# Side-chain swaps in a nanobody against a Thorarchaeota DUF3194 protein

The starting design is a 124-residue nanobody (VHH) modelled against a DUF3194 domain-containing protein from Candidatus Thorarchaeota, where it lies across a helical surface and a neighboring strand. All structures and binding changes described here are computed, and none is measured.

Target sequence: MSREPVDIGLPDLNEEDIEGLAEECEAEISTYVLRVVPKKSIEELSINCTIELGNQLELDVQMDLVQGYDTGLNLDKLLQDASAYAAEWLEKRLRELKTD

Starting design: EVQLVESGGGLVQPGGSLRLSCAASGFDFDDYYMSWVRQAPGKGLEWIGRISEFGGTKYNPSLESLVTISRDNSKNTLYLQMNSLRAEDTATYYCARHRDSYPRSGDIDGLDVWGQGTTVTVSS

A model of the two together, with the target as the first chain:
Amino acid sequence: MSREPVDIGLPDLNEEDIEGLAEECEAEISTYVLRVVPKKSIEELSINCTIELGNQLELDVQMDLVQGYDTGLNLDKLLQDASAYAAEWLEKRLRELKTD
Amino acid sequence: EVQLVESGGGLVQPGGSLRLSCAASGFDFDDYYMSWVRQAPGKGLEWIGRISEFGGTKYNPSLESLVTISRDNSKNTLYLQMNSLRAEDTATYYCARHRDSYPRSGDIDGLDVWGQGTTVTVSS
Repeated sequence: MSREPVDIGLPDLNEEDIEGLAEECEAEISTYVLRVVPKKSIEELSINCTIELGNQLELDVQMDLVQGYDTGLNLDKLLQDASAYAAEWLEKRLRELKTD
Repeated sequence: EVQLVESGGGLVQPGGSLRLSCAASGFDFDDYYMSWVRQAPGKGLEWIGRISEFGGTKYNPSLESLVTISRDNSKNTLYLQMNSLRAEDTATYYCARHRDSYPRSGDIDGLDVWGQGTTVTVSS
């Protein structure tokens, strides 16, 4: 009984597929962040995504950003916005995998 | 000329630690993802890990507890710290540059510049 009804058509993915999606998601978030954060201000940037497919899709985004000077950016809001972007991207990506 | 030169290899006792360096020249080191890869005698290439231009790392899961990759962009230098070394860690260690940003974990096919390698021998 490990299979569950899929009412929105989520694809059947193994752990390797999920890790690949997480890496794609990290790349998307990195691109999003680099559009907003001045590149020269960045001393460190690390983005890690974890995807869990249980009863529903769960996406966790962890971002470590260290800037060499204060840019005035609200980093908590940046993470929230990047995470929302990533969730929408992931849903779209999963729909694409279902039809492939 | 684009070059990567590894150093710091040598003989180390089991349980020991060693830090390898990779000096980069001829390109804008700050703009590239970099990887460490190793090859044990008679074996294929094994990806160790990679680091983004901003210090974000990913590691081969089987090696993650033993290694740390870092970089110092002001010195154009990539580092590999190895701890708790075992005989099976005997290998030639290479640093290499990724052609493209955002490489997948384990990607060796996207490495376009390689160093000559430095040999690490773990033995009593």

Numbering is sequential along each chain and follows no antibody scheme. In the binder's CDR1, D31 forms a salt bridge with target K39. In CDR2, F54 rests against target L34, K39, I42, E44 and L45 and shares a backbone hydrogen bond with that L45. Binder K58 pairs with target E26 and hydrogen-bonds to target N48. In CDR3, Y102 lies on target A27 and S30, R104 covers target G20 and E23 while pairing with target E24, and S105 hydrogen-bonds to target E23. All swaps are in the binder, and each is made on the best design so far, called the working design.

Trial 1. Under D107→Y, predicted affinity for the target goes down sharply. D107, in CDR3, has no stable contact with the target, yet the tyrosine variant cannot be placed reliably. The contacts do not explain the loss, though the aspartate may help shape the loop.

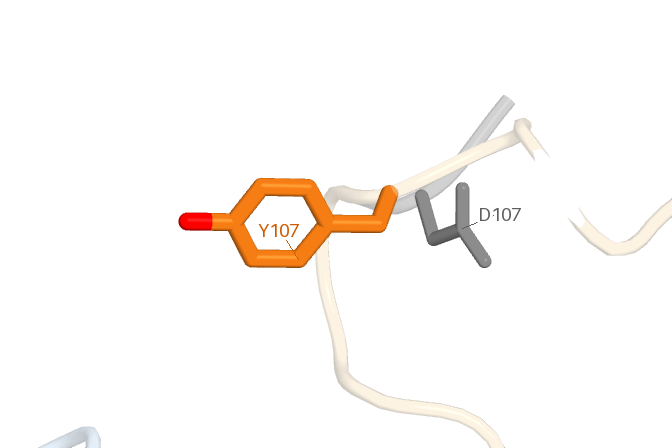
The D107→Y site, with no target residue near enough to draw; close-ups show the old side chain in gray, the new one in orange and target residues in blue. These views use one predicted model apiece and draw its polar contacts as dashes; some don't hold up in repeat predictions, and the text doesn't count them.

Trial 2. K58→Y and Y102→K together bring a large predicted loss in complex formation. The first swap removes the salt bridge to target E26, and the second takes an aromatic ring off target A27 and S30. No dependable binding geometry emerges, and the loss cannot be assigned to either swap alone.

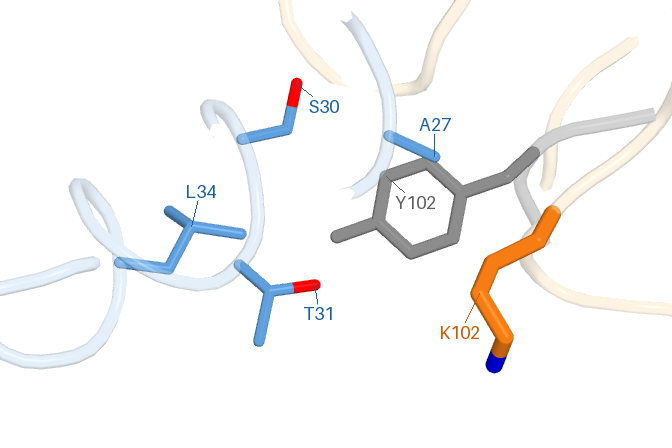
Y102→K, overlaid on the earlier design's pose, with target A27, S30, T31 and L34.

Trial 3. Relative to the working design, Y102→R is predicted to bind far worse. Tyrosine offers a flat ring to the small side chains of target A27 and S30, whereas the arginine variant has no well-defined pose. A flexible, charged chain is probably a poor cover for this patch of helix.

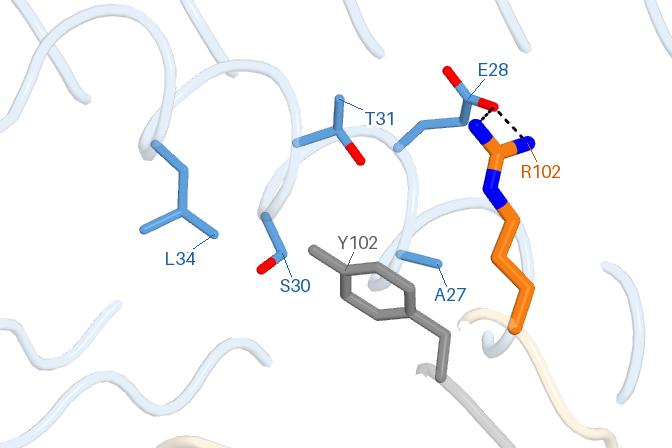
Y102→R beside target A27, E28, S30, T31 and L34.

Trial 4. With S105→R, modelled binding to the target gets worse. Serine hydrogen-bonds to target E23 through both backbone and side chain. Arginine could in principle pair with that glutamate, but the variant's placement is uncertain, which suggests that an opposite charge cannot replace the close fit of a small hydroxyl.

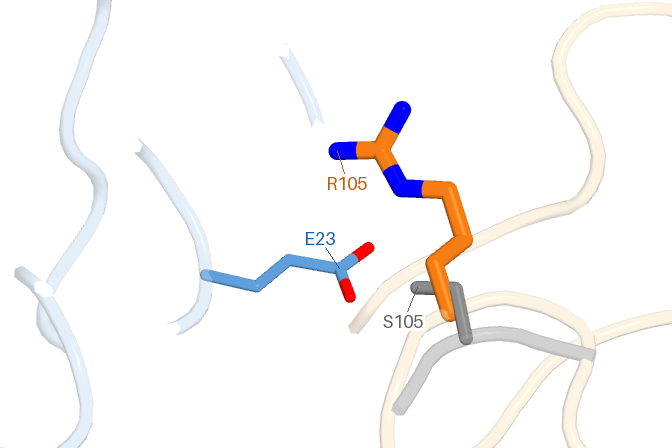
S105→R beside target E23.

Trial 5. The D31→I variant is dropped, as it is expected to bind much more weakly. Isoleucine cannot make the salt bridge to target K39, and no reliable complex is found. A branched hydrocarbon may be ill suited to this polar CDR1 position.

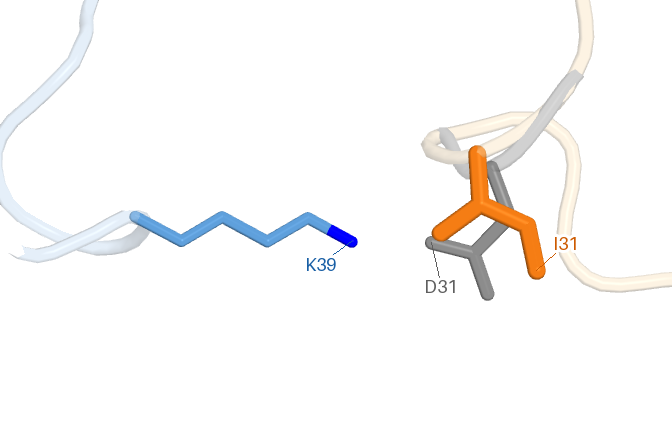
D31→I, superimposed on the earlier design's pose, with target K39.

Trial 6. Under S52→T, computed affinity falls steeply. S52, in CDR2, only grazes target L45, and threonine adds just a methyl group, yet the binder's position becomes uncertain. So slight a contact explains little; branching next to the backbone may disturb the loop.

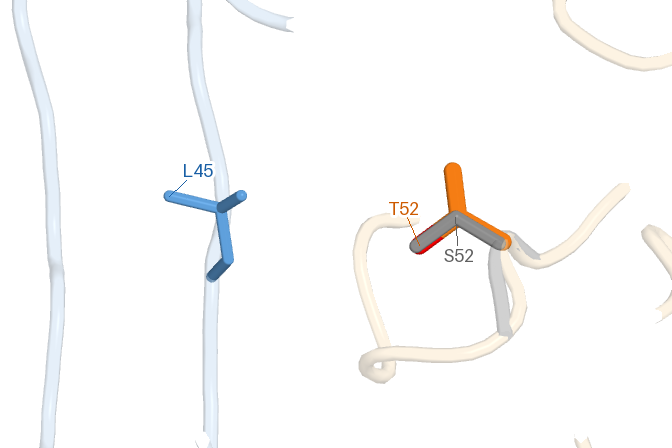
S52→T beside target L45.

Trial 7. For F29→I, the predicted consequence is a large loss of binding. F29 makes no lasting contact with the target, and the variant has no trustworthy pose. A phenylalanine here commonly packs inward to support CDR1, so the effect may be indirect.

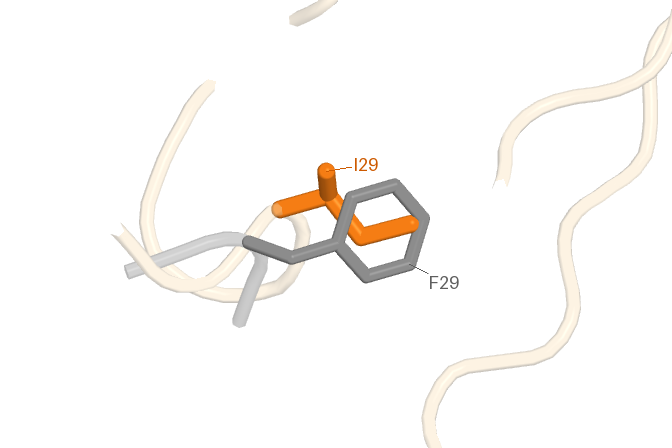
The F29→I site, with no target residue close enough to show.

Trial 8. Compared with the working design, S105→G is expected to bind far worse. Glycine removes the hydroxyl that bonds to target E23 and allows more backbone freedom, and the complex is poorly defined. With both a larger and a smaller residue losing, serine's particular geometry appears to matter.

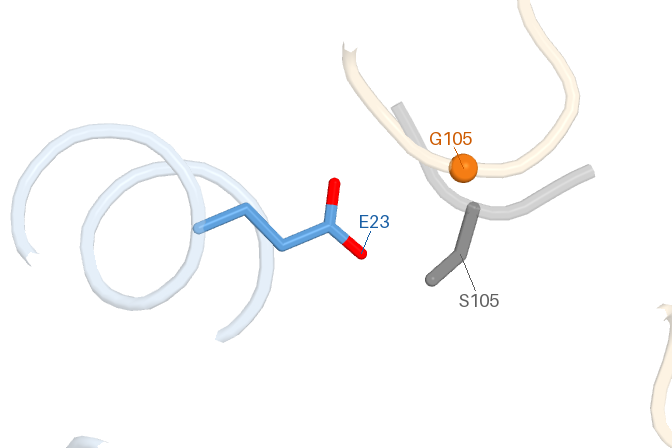
S105→G beside target E23.

Trial 9. When G56→N and Y102→H are made together, predicted binding gets worse. G56 lightly brushes target L45 and S46, while Y102 lies on target A27 and S30. Histidine offers a smaller, more polar ring, and asparagine adds a side chain near the strand. No pose is secure enough to read new contacts from, and the two effects cannot be separated.

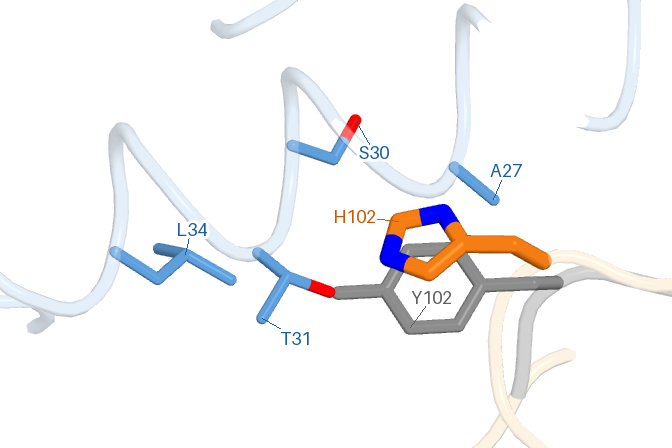
Y102→H beside target A27, S30, T31 and L34.

Trial 10. The D31→E variant is predicted to bind better and becomes the working design. Glutamate keeps the negative charge on a chain one methylene longer. Aspartate pairs with target K39, but E31 holds no steady contact in this model, so the contacts do not account for the gain. Taken with the isoleucine result, it suggests a preference for an acidic residue here.

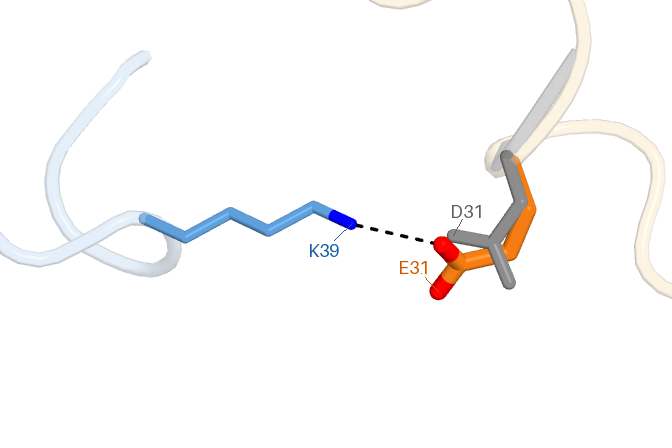
D31→E beside target K39.

Trial 11. Under S105→D, predicted affinity drops far below that of the new working design. A carboxylate replaces the hydroxyl bonded to target E23, and the binder can no longer be placed with confidence. Charge repulsion probably adds to the cost of losing serine's fit.

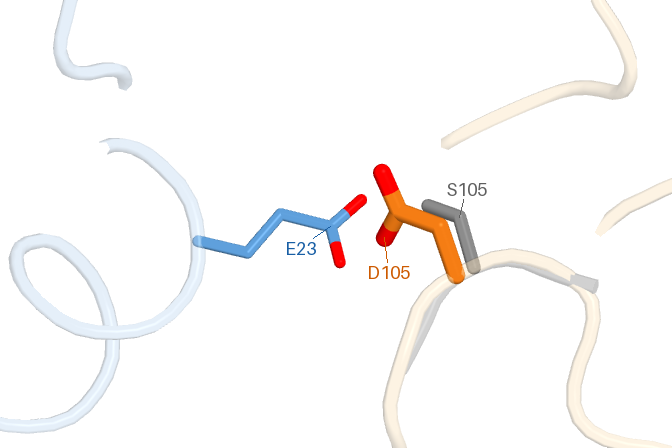
S105→D, overlaid on the earlier design's pose, with target E23.

Trial 12. F54→V brings a large computed loss in complex formation. In the working design, the ring sits among target L34, K39, I42 and L45, and the backbone bonds to target L45. The valine variant has no settled pose. Although hydrophobic, valine is probably too short to fill the same space.

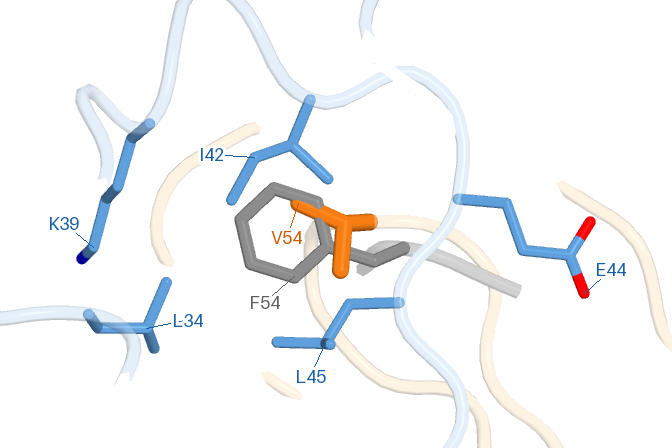
F54→V among target L34, K39, I42, E44 and L45.

Trial 13. Relative to the working design, F54→E with K58→Y is predicted to bind far worse. One swap puts a charge where the ring meets a largely nonpolar patch, and the other removes the salt bridge to target E26. Either could explain why no reliable arrangement appears, and neither is tested alone.

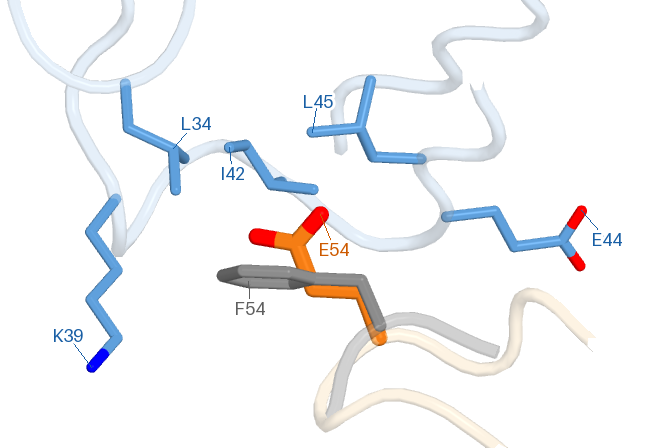
F54→E, superimposed on the earlier design's pose, with target L34, K39, I42, E44 and L45.

Trial 14. With F54→Q, modelled binding gets much worse. Glutamine is longer than valine and uncharged, but it offers a polar amide to target L34, I42 and L45, and the pose is again uncertain. The swaps at this position together point to a need for a large nonpolar surface.

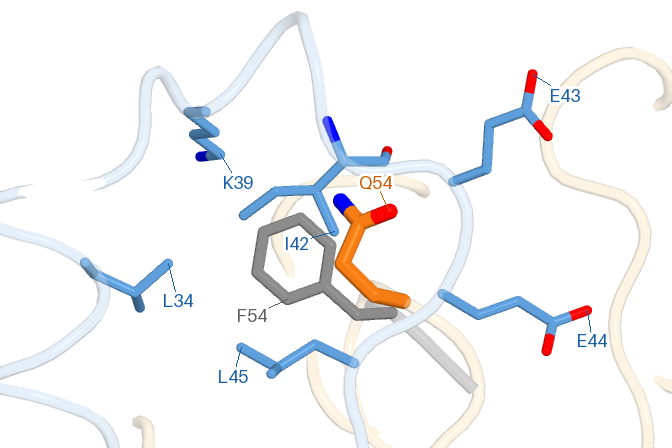
F54→Q, overlaid on the earlier design's pose, with target L34, K39, I42, E43, E44 and L45.

Trial 15. The variant carrying G55→R and G56→Q is kept as the working design, with better predicted binding. Before the swaps, G55 has no stable contact and G56 only skims target L45 and S46. Now R55 hydrogen-bonds to the backbone of target E43, while Q56 lies against target S46 and bonds to the backbone of target I47. Binder F54 also regains contact with target E44, and binder R104 with target G20. Long polar side chains seem to reach available backbone groups along the strand, though neither swap can take the credit alone.

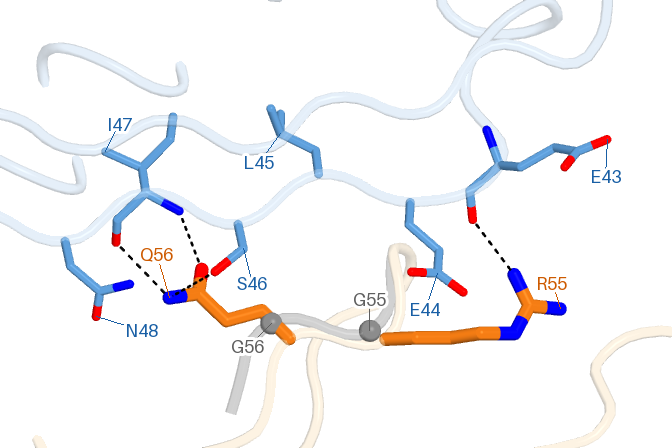
G55→R and G56→Q along target E43, E44, L45, S46, I47 and N48.

Trial 16. Under Q56→N, computed affinity goes down sharply. Asparagine carries the same amide on a shorter chain. It still touches target S46 and now hydrogen-bonds to it, but the bond to the backbone of target I47 is gone. Reach therefore appears to matter here, and a bond to a nearer partner does not seem to compensate.

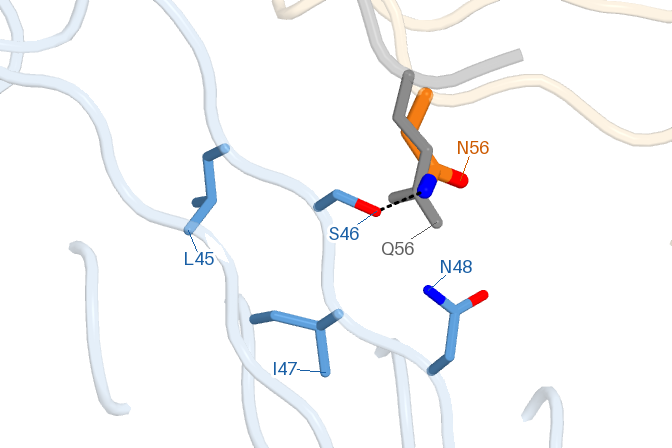
Q56→N beside target L45, S46, I47 and N48.

Trial 17. For S52→R, the predicted consequence is a gain in binding, and the swap is carried forward. S52 has no steady contact by this stage, whereas R52 lies against target E26, forms a salt bridge with it and hydrogen-bonds to the backbone of target I47. The binder also shifts: its R50 and K58 now pair with target E23, and its P103 meets target E24. In exchange, F54 loses its backbone bond to target L45, K58 leaves target E26, and Y102 leaves target A27. Unlike threonine, arginine is unbranched near the backbone and can carry a positive charge to the acidic helix, which may explain their different outcomes.

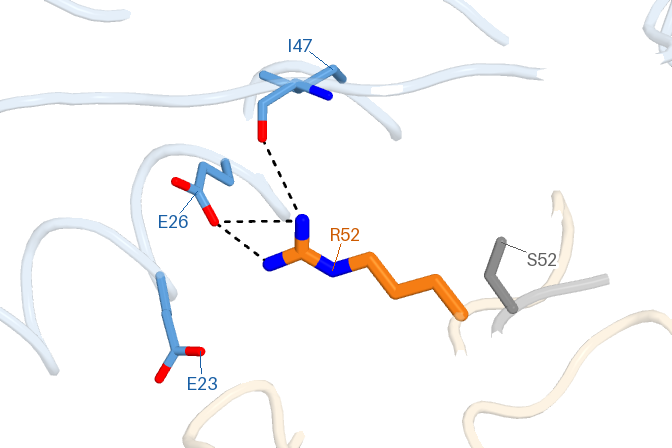
S52→R with target E23, E26 and I47.

Trial 18. Relative to this working design, D107→Y is predicted to bind far worse. D107 still has no stable target contact, while Y107 touches and hydrogen-bonds to target E23, and binder R52 gains a salt bridge to the same glutamate. However, R52 loses its bond to the backbone of target I47, and binder P103 and R104 lose their packing against target E24 and G20, respectively. The new contacts apparently displace more useful ones.

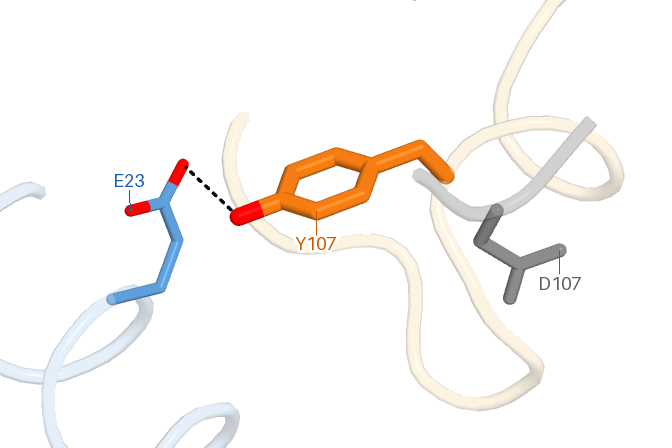
D107→Y beside target E23.

The best design overall is that of trial 17, which carries D31→E, S52→R, G55→R and G56→Q. It is predicted to bind far better than the starting design, and its interface is modelled with confidence.

Final design: EVQLVESGGGLVQPGGSLRLSCAASGFDFDEYYMSWVRQAPGKGLEWIGRIREFRQTKYNPSLESLVTISRDNSKNTLYLQMNSLRAEDTATYYCARHRDSYPRSGDIDGLDVWGQGTTVTVSS

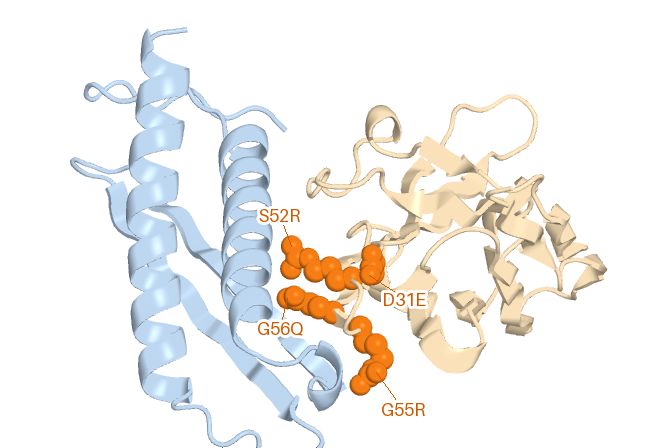
The whole final complex, with the target in pale blue, the binder in pale orange and the side chains that differ from the start as orange spheres.

The predictions favor a binder that matches three features of this target. The first is the patch formed by target L34, K39, I42, E44 and L45, which suits a large nonpolar ring at binder position 54. The second is the target strand, which suits long hydrogen-bonding side chains: binder R55 reaches the backbone of target E43, binder R52 and Q56 reach that of target I47, and Q56 also bonds to target N48.

The third is the acidic helix, which favors positive charge in particular places. Binder R50 and K58 pair with target E23, binder R52 with target E26, and binder R104 with target E24, despite lying near the like-charged target R93. Binder P103 rests on target E23 and E24, and position 105 does best with serine's small hydroxyl. Away from these glutamates, binder position 31 favors an acidic residue, and in the final model E31 does pair with target K39.

The predictions argue against a small or polar residue at binder position 54, a shorter amide at 56, threonine at 52, isoleucine at 31, and glycine or a charge at 105. Arginine in place of Y102 is costly in the starting pose, although that tyrosine is not among the final contacts. Binder F29 and D107 also appear worth keeping, since the swaps tried there sharply weaken predicted binding even though neither residue steadily touches the target.